Biochemist: The target is a glyoxalase-like domain protein from Alphaproteobacteria.

Target sequence: MLKGAVLYAKSLENLTQFYLQIGGQITDERKGEFSAITNRGSELIILQAPSEIASQIVINDPPAIRSATPLKLILETSSIEDTLHEILKFGGRPVPGAKLWKFRQYLVQDIVDPEGNVVQLWQSE

Starting nanobody, numbered sequentially like the target: QVKLQQSGGGLVQPGGSLRLSCAASESITLDYLVGWYRQAPGNQRELVATISSDGRALYADSVKGRFTISRDNAKNTVYLQMNNLEPGDTAVYYCNLEILQETGSVDSYWGQGTQVTVSS

Structure prediction before any mutation:
């Protein structure tokens, strides 16, 4: 069904580091262009935004949350608690008001990446 | 509009302790994400501690084991207890409340900042 997802980055390096530290593994990369990261079989392609677009992107401090986007990436983790501790190091934070909740056989937690994208952490029960 | 009034900063010697307070003008509901940020001169603001609506606290590695974030919803106040302070902790500290509204918008409220200076 889905091969993976593409995520455009203002800073390829910052987003790549974030996703590696929360359980991703690099499968391919080209400096300044892209990182391919796997998480439990699916692939996330982080692409450096073209320079004219990247120069116009403003990442606030802290990053504004892109809560209106009708799409969330899902990343599997063996421990939401451990992952939550890691995201602060790399510019992430929990989504305000988001609680740990259950969907099917998973515990789910919404988080924000360093550029404000909302992502779901899924932990098998 | 939620207004945040900070207190509790100051000058302290290395190894000392301070407790920062942040009083909200309105009730702090369980849905707020509470954060403490700090900014040293010339640096970007960094998140040092956060406490989520279900009471889970998260800390930056640089402060873990030394700082404790808490909230007292009955007093509409959030706290940062800072122990074993080091010169590298010198910064302006800001409290932050964020809430995701039903409309999908995110509201973010900041305190005025409190200077913490760690110097012998």
């Amino acid at each position: 069904m889905l091969k993976g997802a593409v995520l455009y980055a203002k800073s390829l390096e910052n987003l790549t580091q974030f996703y590696l530290q929360i359980g991703g593994q690099i499968t391919d990369e080209r400096k300044g262009e892209f990182s391919a990261i796997t998480n439990r079989g699916s692939e996330l392609i982080i692409l450096q935004a073209p320079s004219e677009i990247a120069s116009q992107i403003v990442i606030n401090d802290p990053p504004a949350i892109r809560s209106a986007t009708p799409l969330k990436l899902i990343l599997e983790t063996s421990s939401i608690e451990d992952t939550l501790h890691e995201i602060l190091k790399f510019g992430g934070r929990p989504v305000p008001g988001a609680k740990l909740w259950k969907f099917r056989q998973y515990l789910v937690q919404d988080i924000v990446d360093p550029e404000g994208n909302v992502v779901q952490l899924w932990q098998s029960e | 509009q939620v207004k945040l009034q900070q207190s509790g900063g100051g000058l302290v010697q290395p190894g000392g302790s301070l407790r920062l307070s942040c009083a909200a003008s309105e009730s702090i509901t369980l849905d707020y994400l509470v954060g403490w940020y700090r900014q040293a001169p010339g640096n970007q603001r960094e998140l040092v501690a956060t406490i989520s609506s279900d009471g889970r606290a998260l800390y930056a590695d640089s402060v873990k084991g030394r700082f404790t974030i808490s909230r007292d919803n009955a007093k509409n106040t959030v706290y940062l207890q800072m122990n074993n302070l080091e010169p590298g902790d010198t910064a302006v500290y800001y409290c932050n409340l964020e809430i995701l509204q039903e409309t999908g918008s995110v509201d973010s409220y900041w305190g005025q900042g409190t200077q913490v200076t760690v110097s012998s």

Structural biologist: All the structures and binding effects here are computed predictions, not laboratory measurements.

Biochemist: The first step changes the binder's Y to L at position 59 and E to M at position 98. Y59, in CDR2, grazes target L88, while E98, in CDR3, forms a salt bridge with target R93 and rests on P96. What's the binding outcome?

Structural biologist: A predicted reduction, with no reliable pose, so the starting design remains the incumbent. Methionine cannot pair with arginine's charge, which may matter, but either replacement could be responsible.

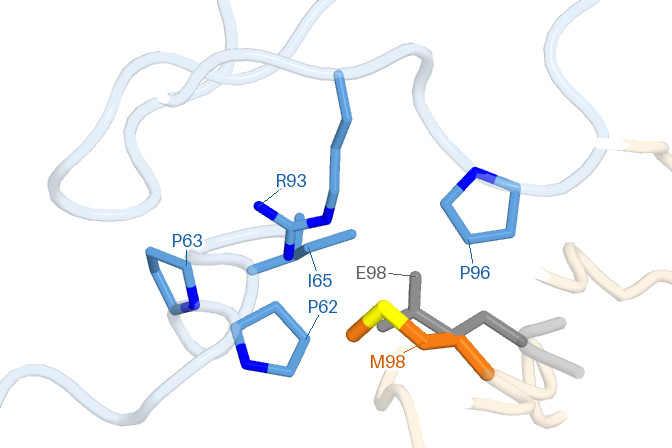
E to M at binder position 98 near target P62, I65, R93 and P96, with the old side chain gray, the new one orange and target residues blue. The close-ups each come from a single predicted structure, whose polar contacts are dashed; some don't hold up in repeat predictions, and the text doesn't count them.

Biochemist: In CDR1, D31 makes a backbone-to-backbone hydrogen bond with target G97. Will D to V at position 31 let the binder engage more strongly?

Structural biologist: No, far less strongly in the prediction, and its placement becomes uncertain. Valine has the same backbone groups, so that bond alone doesn't explain the loss. The acidic side chain may matter.

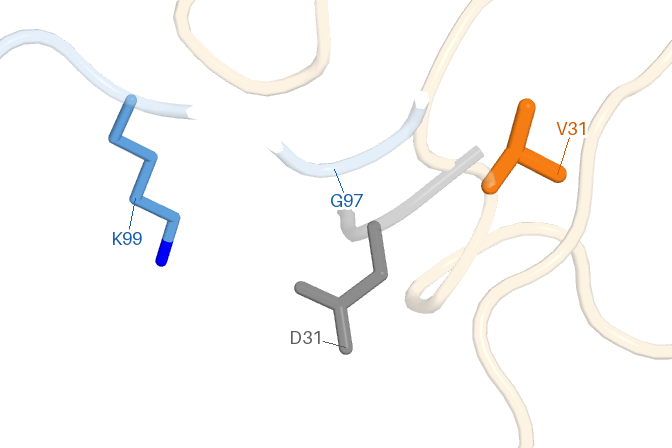
D to V at position 31, overlaid on the earlier pose, with target G97 and K99.

Biochemist: Take S to L at position 52 with G to Q at position 104. S52, in CDR2, has no stable contact, and G104, in CDR3, hydrogen-bonds through its backbone to target S67. Is binding better, or not?

Structural biologist: Better, the prediction says, and this becomes the incumbent. L52 lies against target P94, and Q104 keeps the backbone bond. Binder D61 loses a salt bridge to target K89 and sits near the like-charged E86. Leucine covering a proline ring could outweigh that, though the two replacements can't be separated.

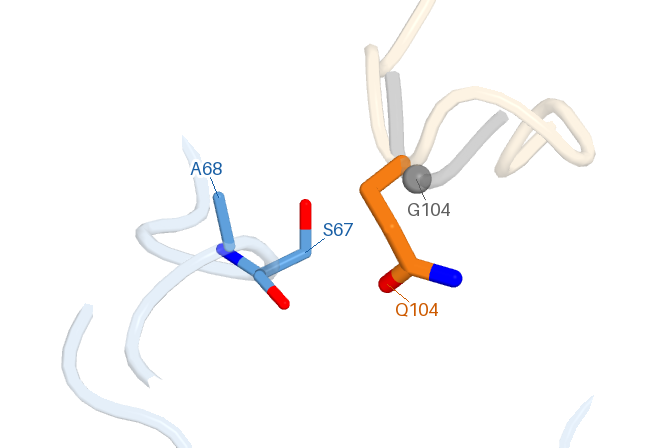
G to Q at position 104, with target S67 and A68.

Biochemist: What is the net effect of D to G at position 54 and V to A at position 106? D54, in CDR2, brushes target K99 and L100, and V106, in CDR3, leans on target I65.

Structural biologist: A net loss in predicted binding, so neither is kept. G54 makes no lasting contact, while A106 still reaches I65. Binder D61 regains K89, but binder R56 loses its hydrogen bond to target Q109 and binder L58 leaves P94. The smaller side chains may support the interface less well.

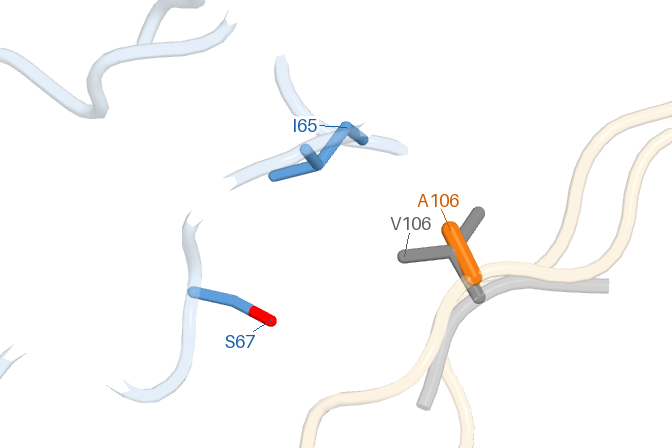
V to A at position 106, with target I65 and S67.

Biochemist: CDR2's L58 sits against target P94 and the helix residues L84 and H85. Does L to S at position 58 improve binding?

Structural biologist: Yes, by a large predicted margin, giving a new incumbent. S58 keeps L84 and H85 but not P94. Binder R56 now touches target L100, and binder D61 is no longer near E86. Target G97 loses contact with binder S53, and its hydrogen bond with D31 gives way to packing. A smaller residue perhaps lets CDR2 settle more comfortably against the helix.

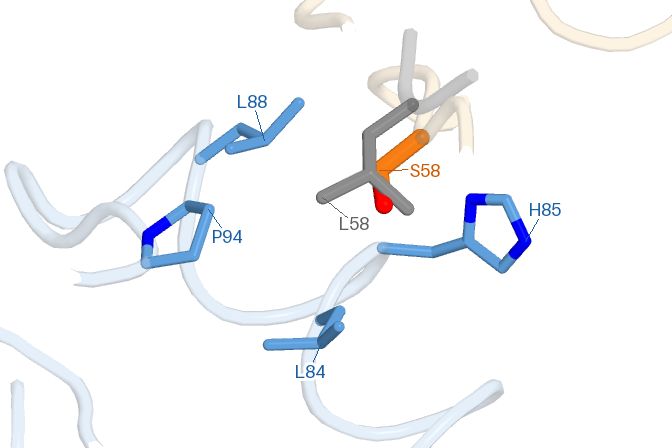
L to S at position 58, with target L84, H85, L88 and P94.

Biochemist: What's the outcome of D to Y at position 54 with E to S at position 98? D54 skims target K99 and L100, and E98 pairs with R93 and touches P96.

Structural biologist: A large predicted reduction, without a dependable pose. Both variants lacking E98 fare worse, which suggests its salt bridge matters. Each carries a second replacement, though, and here a bulky tyrosine could also be the trouble.

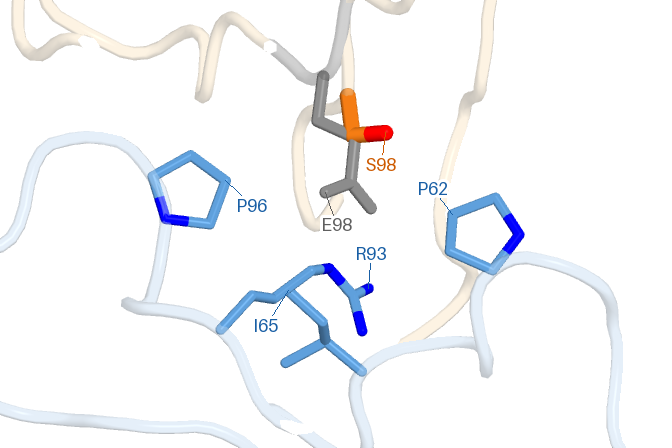
E to S at position 98, overlaid on the earlier pose, with target P62, I65, R93 and P96.

Biochemist: S105, in CDR3, only grazes target S67. Will S to D at position 105 strengthen engagement?

Structural biologist: No, it is expected to bind about as strongly, and the incumbent stays. Aspartate finds no steady partner, so this side chain probably contributes little directly.

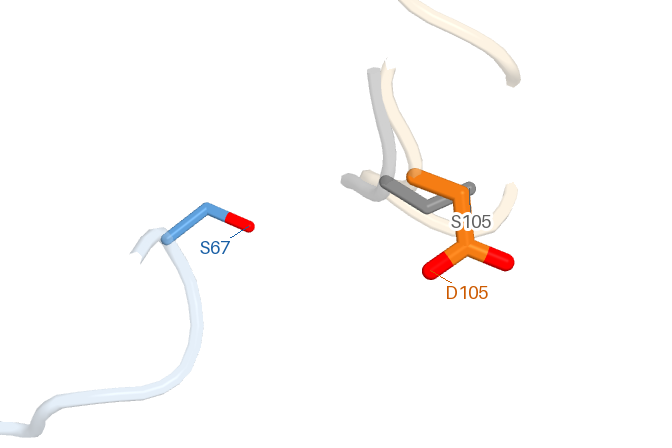
S to D at position 105, with target S67.

Biochemist: From that same lightly touching serine, is binding better after S to P at position 105, or not?

Structural biologist: Not. It's predicted to be far worse. Proline has no stable contact either, and neighboring Q104 loses its backbone bond to S67, although binder L100 gains contact with target G97. Since aspartate is tolerated, the likely cause is proline's ring constraining the loop's backbone.

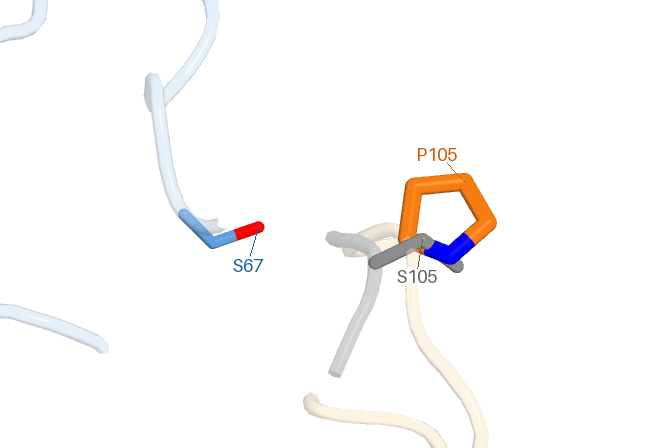
S to P at position 105, with target S67.

Biochemist: L30, in CDR1, has no consistent contact with the target. What is the net effect of L to G at position 30?

Structural biologist: A net gain in predicted binding, and it is carried forward. G30 has no steady contact either, but binder Y32 gains a backbone-to-backbone hydrogen bond with target G97. Glycine's flexibility may let the loop adopt the shape that bond needs.

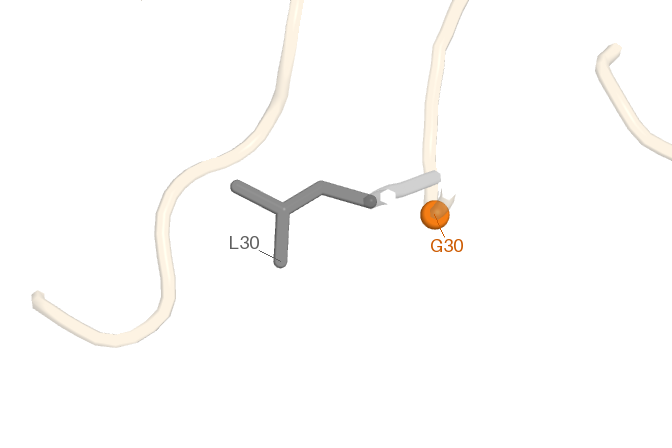
L to G at position 30, with no target residue close enough to draw.

Biochemist: Binder L52 now covers target P94 and G97. Does L to I at position 52 improve binding?

Structural biologist: No, the prediction is roughly neutral, so leucine stays. Isoleucine touches the same two residues, suggesting that either nonpolar shape serves.

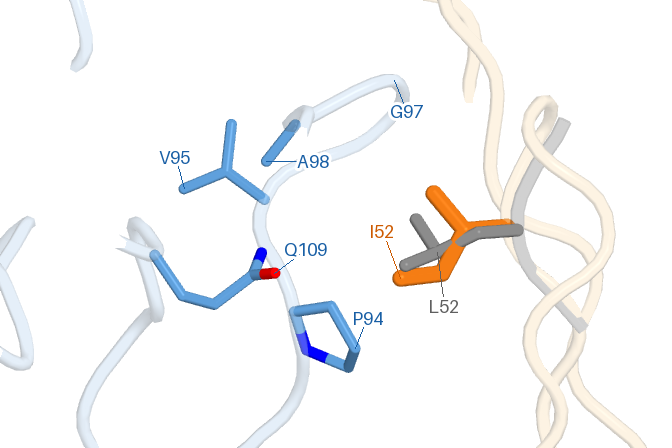
L to I at position 52, with target P94, G97 and A98.

Biochemist: In the incumbent, D31 rests on target G97 and forms a salt bridge with K99. What's the outcome of D to L at position 31?

Structural biologist: A large predicted reduction, and no trustworthy pose emerges. Like valine earlier, leucine puts an uncharged, greasy side chain near a lysine, and probably forfeits a useful attraction.

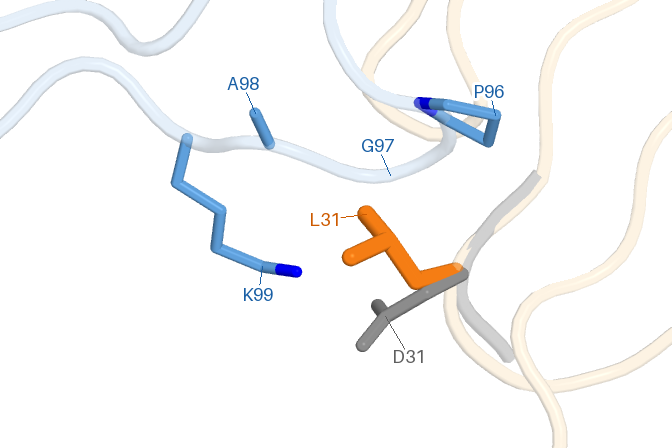
D to L at position 31, overlaid on the earlier pose, with target G97 and K99.

Biochemist: Starting again from D31, with its G97 and K99 contacts, will D to E at position 31 make the binder engage more strongly?

Structural biologist: No, about as strongly by prediction, and aspartate is retained. Glutamate preserves both the packing and the salt bridge. Set beside valine and leucine, this suggests that negative charge matters more here than exact length.

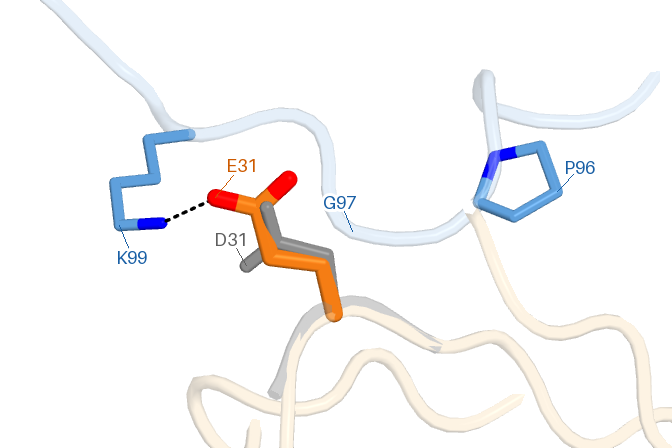
D to E at position 31, with target P96, G97 and K99.

Biochemist: Consider Y to E at position 32 with S to G at position 108. Y32 makes the backbone bond to target G97, and S108, in CDR3, brushes target P62. Is binding better, or not?

Structural biologist: Not. The prediction is far worse. E32 merely skims P96 and G97, and G108 has no steady contact. Salt bridges from binder D31 to K99 and from binder R45 to target D61 disappear, as does binder T50's contact with L88. Binder S58 picks up L88 and binder L100 picks up P96, while binder D61 nears E86 again. The interface seems to shift broadly, and I can't assign that to one replacement.

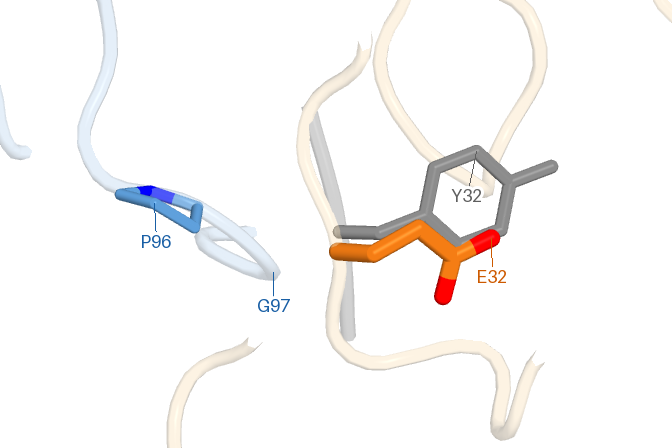
Y to E at position 32, with target P96 and G97.

Biochemist: S58 lies against target L84 and H85. What is the net effect of S to K at position 58?

Structural biologist: A large net loss in predicted binding, with no convincing pose. Serine outperforms both leucine and lysine, which points to limited room beside the helix. Lysine's charge may add to the cost.

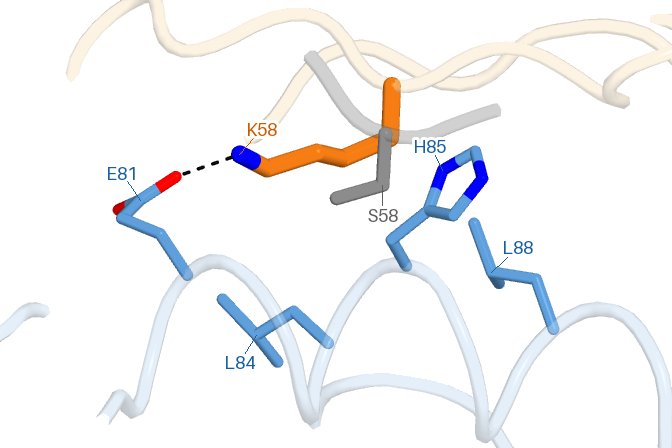
S to K at position 58, with target E81, L84, H85 and L88.

Biochemist: CDR1's L33 contacts target R93, P94 and P96, and CDR2's T50 contacts target L88. Does L to F at position 33 with T to N at position 50 improve binding?

Structural biologist: No, it makes predicted binding worse, and the incumbent stands. F33 keeps the same partners, while N50 moves from L88 to P94. Binder Y37 gains target P62 and binder A60 gains L88, but the salt bridges of binder D31 and R45 are lost. Either the larger ring or the more polar asparagine could be nudging the binder out of position.

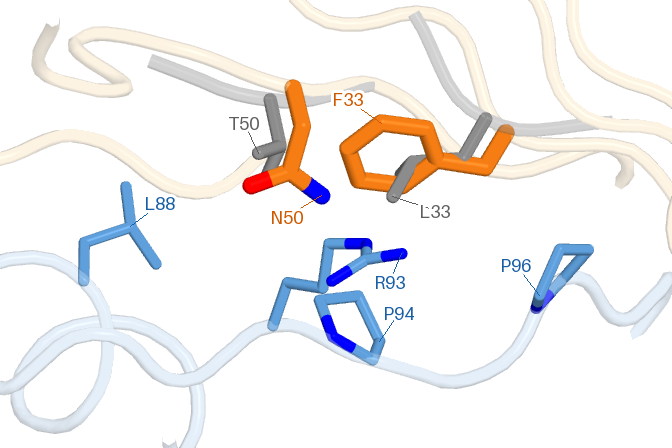
L to F at position 33 and T to N at position 50, with target L88, R93, P94 and P96.

Biochemist: Which design is best overall?

Structural biologist: The incumbent, carrying G30, L52, S58 and Q104. It has a confidently modelled interface and is predicted to bind far better than the start.

Final sequence: QVKLQQSGGGLVQPGGSLRLSCAASESITGDYLVGWYRQAPGNQRELVATILSDGRASYADSVKGRFTISRDNAKNTVYLQMNNLEPGDTAVYYCNLEILQETQSVDSYWGQGTQVTVSS

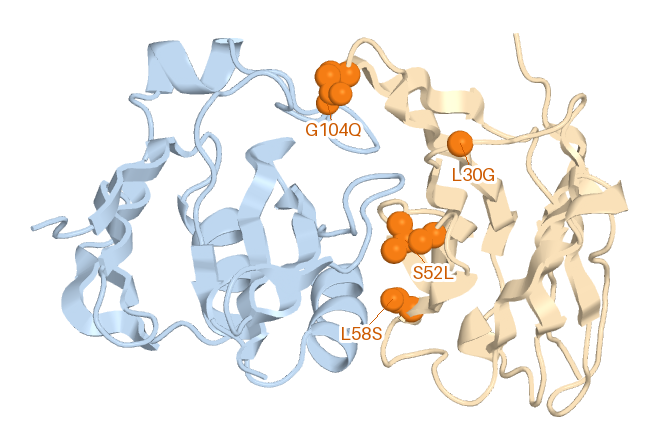
The final complex, with the target pale blue, the binder pale orange and side chains that differ from the start as orange spheres.

Biochemist: So what does this target want from a binder?

Structural biologist: The predictions favor nonpolar packing on its loop around P94 and P96, flanked by charge pairs. Binder L33 and a leucine or isoleucine at 52 supply the packing. An acidic residue at 31 meets target K99, and E98 meets R93, though E98 is never changed alone. Binder R45 pairs with target D61, R56 hydrogen-bonds to A98 and Q109, and W110 rests on D61 and P62.

Against the target's helix, they favor a small serine at 58, with binder L47 and T50 on L88. Loop shape appears to count too: glycine at 30 accompanies Y32's backbone bond to G97, and Q104's backbone holds S67. They disfavor greasy residues at 31, long side chains at 58 and proline at 105.